User: The target is the head-tail adaptor protein from Rhizobiaceae.

Target sequence: MRAGTLNRVIAVERLTTMLNENRTPVSAWTNIATLRAEVLQHAVDEAEADNGERDTDSITFRTRFFTGLTTADRIRFMDRLYNVKGFTEIGIRFGLEIRAVAA

Starting binder: SEEDREEAENEEIAQADRQGIMTIARMQIHLAKTPEQARALFRRELRQYLESNREQIDAKLLAAFRRHEGEYLREFLRDFEEYQRRKQ

Predicted structure:
């Protein structure tokens, strides 16, 4: 796979919790890595506003190999948030395929 | 050129990852009582980020972080000064 096909940028965010000065827990989503990515699939079901069905926005990214991703992490892409549903290693440390659904 | 494109991408990634480092450091800004402690706090968070992501950060991307470390630090010190003023 050529590096030029990774023509998008995504941020991997993780919920981080720390104690503030009053020893009260505070949390923030923090960027733990920024990756070049290719969009392999982007499936958006258009809304049927009157059926009670929600829009589905599913996206699959291909990135370079990255360790430590969890399904508790989220992806920021074009100012939209996607919950990580799963990921699969490509080859032997060649890359990562990340499946995510709009939050 | 391909090298110029790679350098631009590394600059973009370093700037994006800076925001995460800044966020974590800001969450702990109350732990610093002096500018020297604020510098140490930020440098610790930057070091930890680079070590945690070492498999994703090659020598060229690392160079991008180091080129801008002074800028990142100055930004954090401004946040520290603002925090100290508001705490009074």
């Amino acid at each position: 796979m050529r590096a030029g096909t990774l023509n998008r940028v995504i941020a991997v965010e993780r919920l981080t919790t720390m104690l503030n000065e009053n020893r009260t827990p505070v949390s923030a989503w923090t960027n733990i890595a920024t990756l070049r990515a290719e969009v392999l699939q982007h499936a958006v079901d258009e809304a049927e506003a009157d059926n009670g069905e929600r829009d589905t926005d599913s996206i699959t990214f291909r990135t370079r190999f990255f360790t430590g991703l969890t399904t508790a992490d989220r992806i920021r892409f074009m100012d939209r948030l996607y919950n990580v549903k799963g990921f699969t290693e490509i080859g032997i440390r060649f890359g990562l395929e990340i499946r995510a659904v709009a939050a | 050129s391909e090298e110029d494109r790679e350098e631009a991408e590394n600059e973009e990634i370093a700037q994006a990852d800076r925001q995460g480092i800044m966020t974590i450091a800001r969450m702990q800004i109350h732990l610093a009582k002096t500018p020297e402690q604020a510098r140490a706090l930020f440098r610790r968070e930057l070091r930890q980020y680079l070590e945690s992501n070492r498999e994703q950060i090659d020598a060229k991307l690392l160079a991008a972080f180091r080129r801008h470390e002074g800028e990142y630090l100055r930004e954090f010190l401004r946040d520290f000064e603002e925090y100290q003023r508001r705490k009074q």

Model: All structures and binding outcomes here are computed predictions, not laboratory measurements.

User: What does A to Y at binder position 16 do?

Model: A16, on helix 1, hydrogen-bonds through its backbone to target N31. With tyrosine, computed binding goes up sharply, making this the best design so far. Y16 keeps that bond and lies against target V9, A11, T34 and R76, probably covering surface that alanine cannot reach.

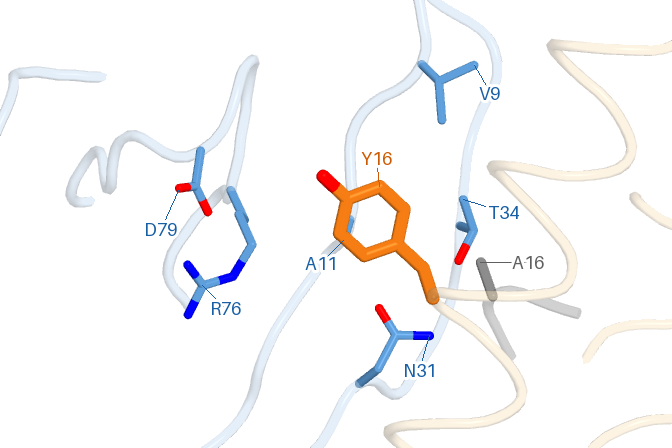
A to Y at position 16, with the old side chain gray, the new one orange, and target residues including V9, A11, T34 and R76 blue. Dashes in these pictures mark polar contacts in a single prediction; the text goes by what most predictions agree on, which may be fewer bonds.

User: Keeping Y16, what about N to H at position 53?

Model: N53, on helix 2, hydrogen-bonds to the target's I32 backbone and touches its A33. The variant is predicted to bind far worse. H53 keeps the bond but loses A33, and binder Y49 slips off target I32. The bulkier ring may fit poorly beside this strand.

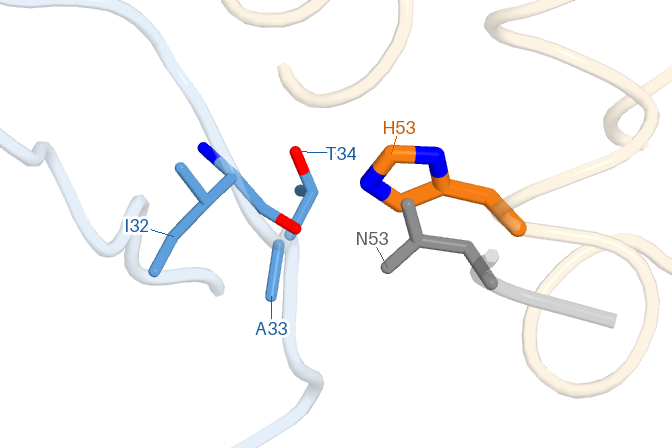
N to H at position 53, beside target I32, A33 and T34.

User: And D to E at position 17, M to Q at 27 and Y to K at 49?

Model: D17 hydrogen-bonds to target N31 and T34, M27 nestles among target T16, M18 and V26 to A28, and Y49 meets target N31 and I32. Predicted affinity decreases steeply, and no reliable bound arrangement emerges. Losing nonpolar packing may matter, but the substitutions cannot be judged separately.

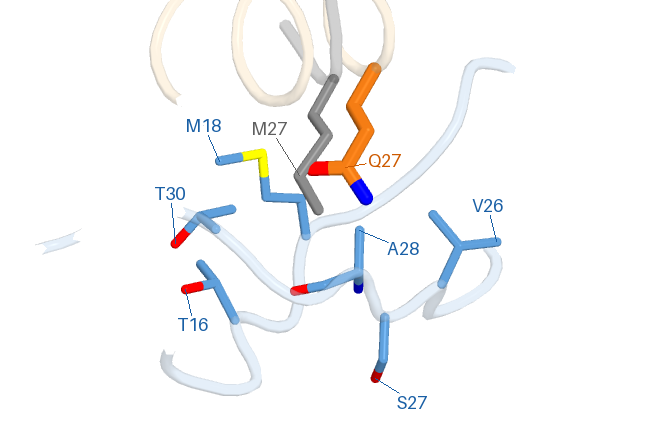
M to Q at position 27, near target M18, V26, S27 and A28.

User: What about just D to A at position 17?

Model: D17 bonds to target N31 and T34, yet computed binding stays about level, so aspartate remains. Alanine only grazes those residues, while binder Y49 gains hydrogen bonds to target T34, which may compensate.

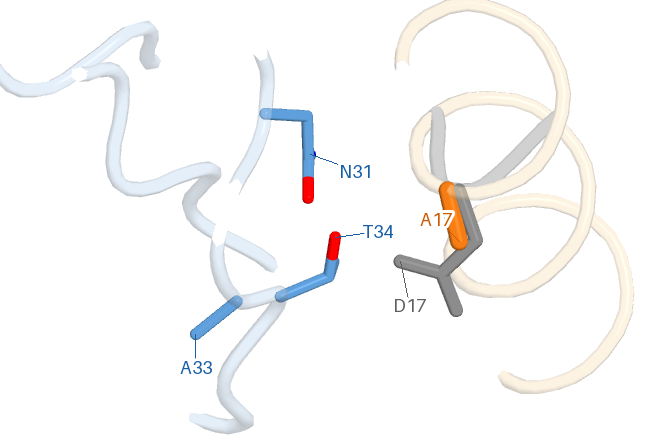
D to A at position 17, with target N31, A33 and T34.

User: How do I to Y at position 13, Y to A at 16 and G to Y at 20 fare?

Model: I13 rests on target V9, T34 and R36, Y16 covers the adjoining patch, and G20 just brushes target N31. Computed binding goes far down, leaving the binder's placement uncertain. Removing the Y16 ring probably costs something, and the new tyrosines may crowd the interface.

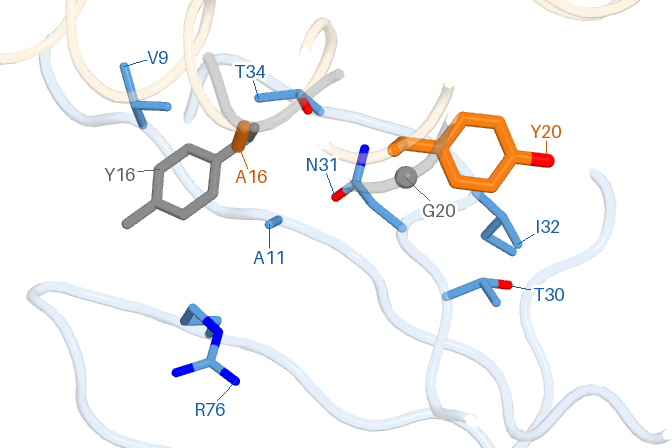
Y to A at position 16 and G to Y at 20, overlaid on the earlier design's pose near target V9, N31 and T34.

User: And D to T at position 17?

Model: Replacing the aspartate that bonds to target N31 and T34 leaves predicted affinity essentially unchanged, and threonine is not adopted. It hardly reaches T34, though a new bond from binder Y49 to that target residue's backbone may offset the loss.

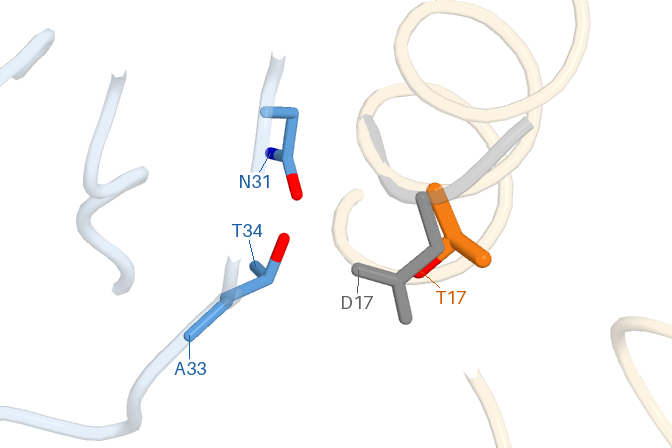
D to T at position 17, with target N31, A33 and T34.

User: What does E to D at position 9 do?

Model: E9 touches target V9 and forms a salt bridge with target R36. This variant is predicted to bind worse. D9 retains the bridge but loses V9, suggesting that side-chain reach matters here.

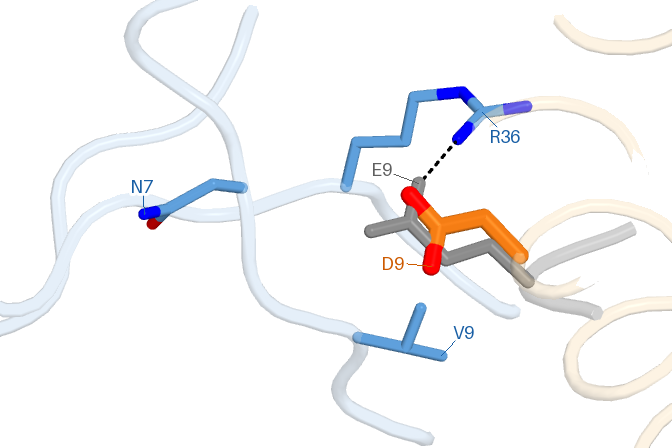
E to D at position 9, near target N7, V9 and R36.

User: What about N to Y at position 10, I to R at 24 and M to L at 27?

Model: N10 hydrogen-bonds to target R36, while I24 and M27 both sit against target T16 and M18. Predicted affinity decreases greatly. The modelled complex is too uncertain to assign contacts, though charged arginine may be unwelcome beside the target's methionine.

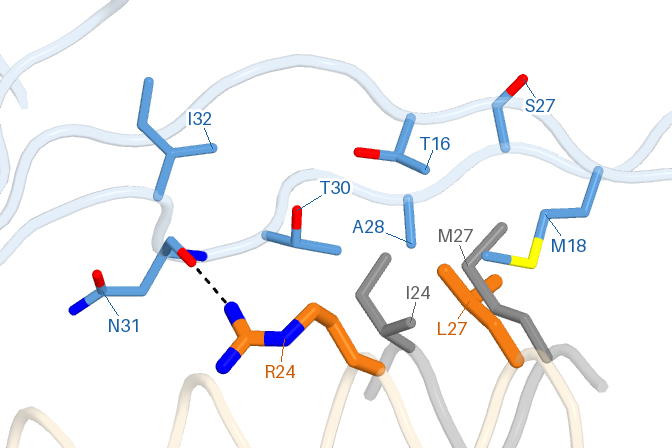
M to L at position 27 and I to R at 24, near target T16, M18 and T30.

User: And G to Q at position 20, Y to M at 49 and Q to I at 56?

Model: G20 skims target N31, Y49 bonds to N31 and leans on target I32, and Q56 touches target L35. The combination is predicted to bind much worse, with no dependable pose. Methionine lacks tyrosine's hydrogen-bonding hydroxyl, but any of the substitutions could be responsible.

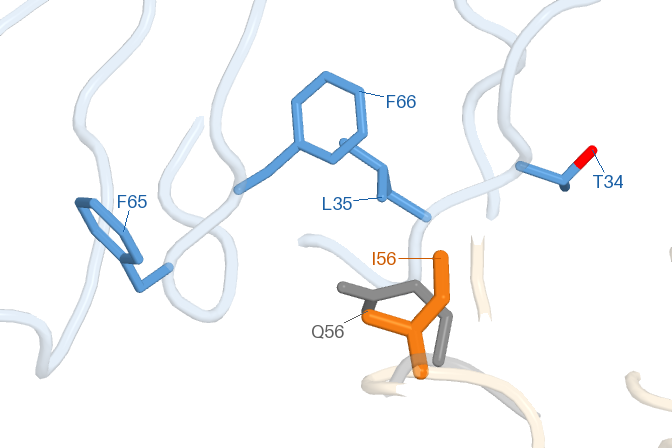
Q to I at position 56, overlaid on the earlier design's pose near target L35, F65 and F66.

User: How about E to A at position 12, Q to L at 28 and Y to L at 83?

Model: E12 touches target V9, Q28 touches target M18, and Y83, on helix 3, hydrogen-bonds to target E21. Computed binding goes down sharply, and the binder cannot be placed with confidence. Leucine cannot supply the bond to E21, one possible contributor.

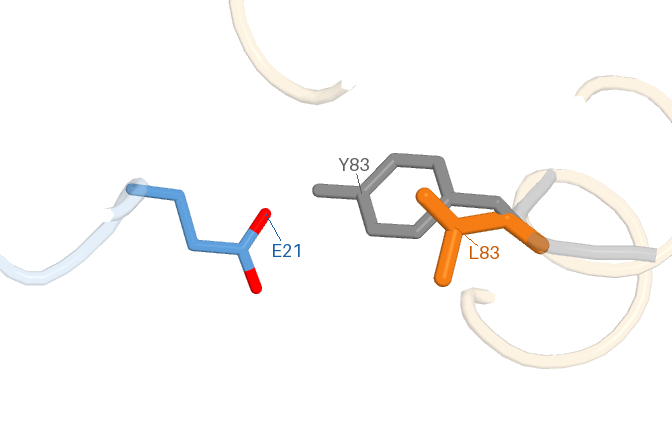
Y to L at position 83, overlaid on the earlier design's pose beside target E21.

User: What happens with D to S at position 17?

Model: D17 bonds to target N31 and T34. With serine, predicted affinity increases, and the best design so far now carries Y16 and S17. Serine keeps the T34 bond, and binder Q56 gains one to the target's F65 backbone, although Y16 leaves target A11 and R76. A small hydroxyl side chain may bond more comfortably here than a carboxylate.

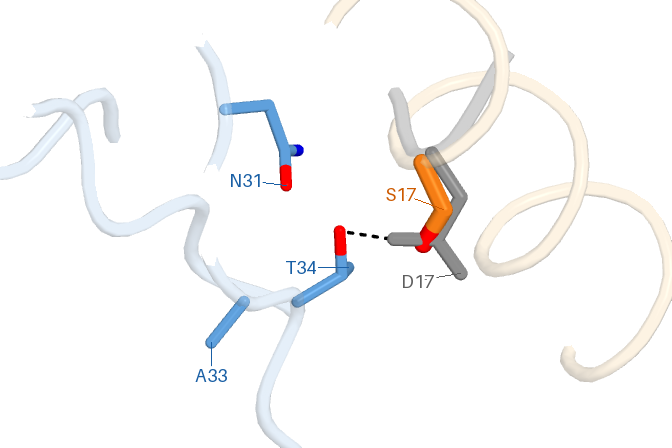
D to S at position 17, with target N31, A33 and T34.

User: From there, what about H to Y at position 30?

Model: H30 lies against target N20 and E21. The variant is predicted to bind far worse. Y30 keeps both contacts and adds a bond to the target's L19 backbone, but binder I24 loses target T16 and T30, and binder K87 loses target E21. The larger ring may nudge neighbouring surfaces apart.

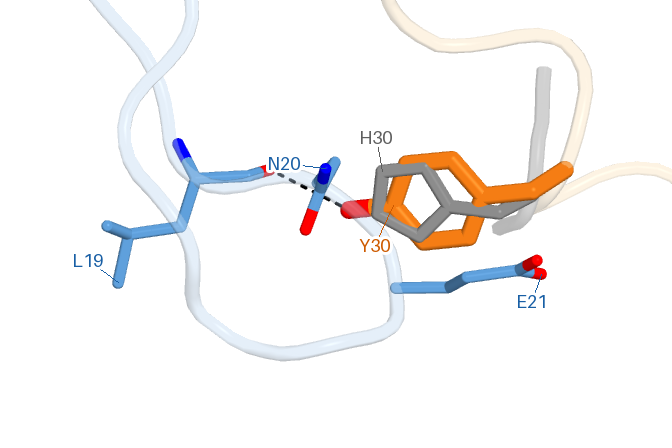
H to Y at position 30, beside target L19, N20 and E21.

User: And I to L at position 13, N to Y at 53 and Y to I at 83?

Model: I13 contacts target V9, T34 and R36, N53 bonds to the target's I32 backbone, and Y83 bonds to target E21. There is a large decrease in predicted affinity, without a trustworthy pose. A ring at 53 may again fit badly, though its effect is not isolated.

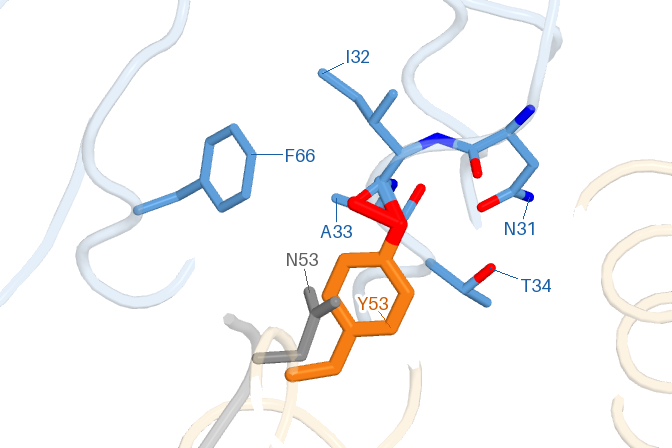
N to Y at position 53, near target I32, A33 and F66.

User: What about R to E at position 5, S to Y at 17 and Q to F at 28?

Model: R5 sits near the similarly charged target R2, S17 bonds to target T34, and Q28 touches target M18. Computed binding goes down a long way. The binder docks differently, with Y17 against T34 and neither E5 nor F28 in lasting contact. Bulk at 17 may contribute to the shift.

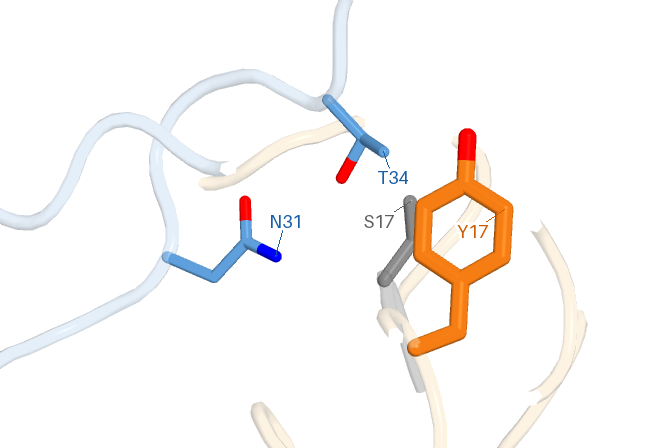
S to Y at position 17, beside target N31 and T34.

User: How does N to H at position 53 fare with S17 present?

Model: N53 still bonds to the target's I32 backbone and touches its A33. Once again, the histidine variant is predicted to bind much worse. Both contacts survive this time, so they do not explain the drop.

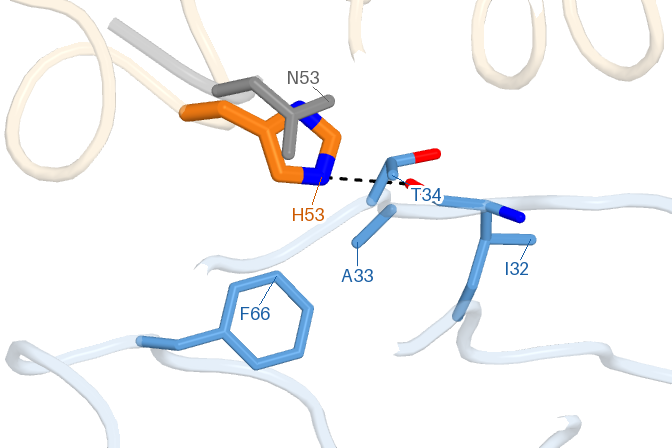
N to H at position 53, near target I32, A33, T34 and F66.

User: And E to M at position 9, Y to Q at 16 and Q to R at 48?

Model: E9 forms salt bridges with target R2 and R36, Y16 touches target V9 and T34 and bonds to target N31, and Q48 has no stable target partner. Computed binding goes up, and all three substitutions enter the best design so far. M9 lies along target N7, V9 and R36, Q16 keeps only the backbone bond to N31, and R48 also lacks a stable partner. Methionine's packing may outweigh the lost bridges, but no substitution can be credited alone.

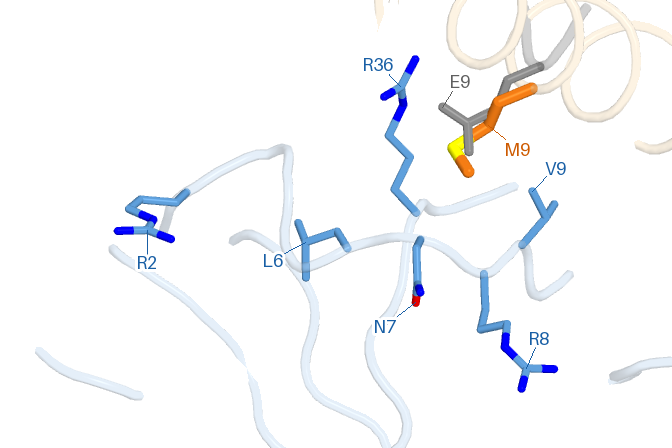
E to M at position 9, near target R2, N7, V9 and R36.

User: What does E to S at position 55 do?

Model: E55 forms a salt bridge with target R93. Predicted affinity holds about steady, so glutamate stays. Serine merely brushes target F65, suggesting that the bridge to the R93 loop adds little.

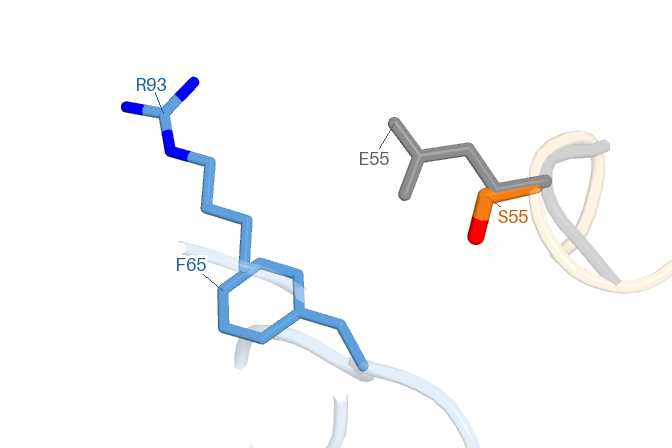
E to S at position 55, with target F65 and R93.

User: Which design ranks highest, and what does this target want?

Model: The overall best differs from the start by M9, Q16, S17 and R48. It is predicted to bind far better than the start, with a confidently modelled interface.

Its sequence: SEEDREEAMNEEIAQQSRQGIMTIARMQIHLAKTPEQARALFRRELRRYLESNREQIDAKLLAAFRRHEGEYLREFLRDFEEYQRRKQ

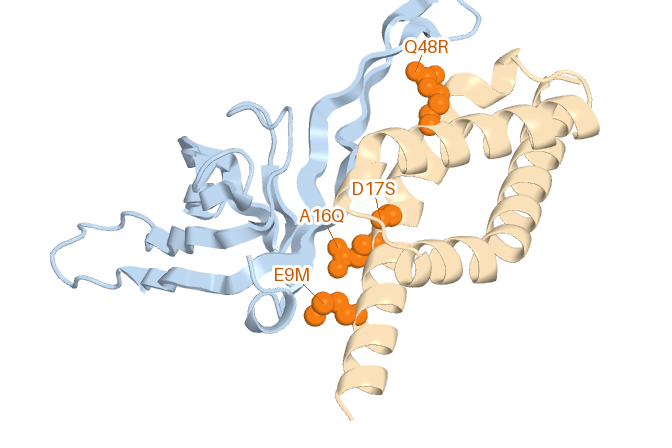
The whole final complex, with the target pale blue, the binder pale orange and side chains that differ from the start as orange spheres.

The predictions favor helix 1 lying along the target's strands, with nonpolar M9 and I13 at target V9, and I24 and M27 at target M18. They prefer small, polar serine at 17, bonding to target T34. At 16, tyrosine beats alanine, and glutamine serves alongside M9 and R48. Binder Y49 and N53 supply hydrogen bonds along target N31 to T34, and Y83 reaches target E21, although positions 13, 24, 27, 49 and 83 change only in combinations.

The predictions argue against aspartate at 9, tyrosine at 30 and histidine at 53. More tentatively, they disfavor large side chains at 17 and 20 and polar replacements at 24 and 27.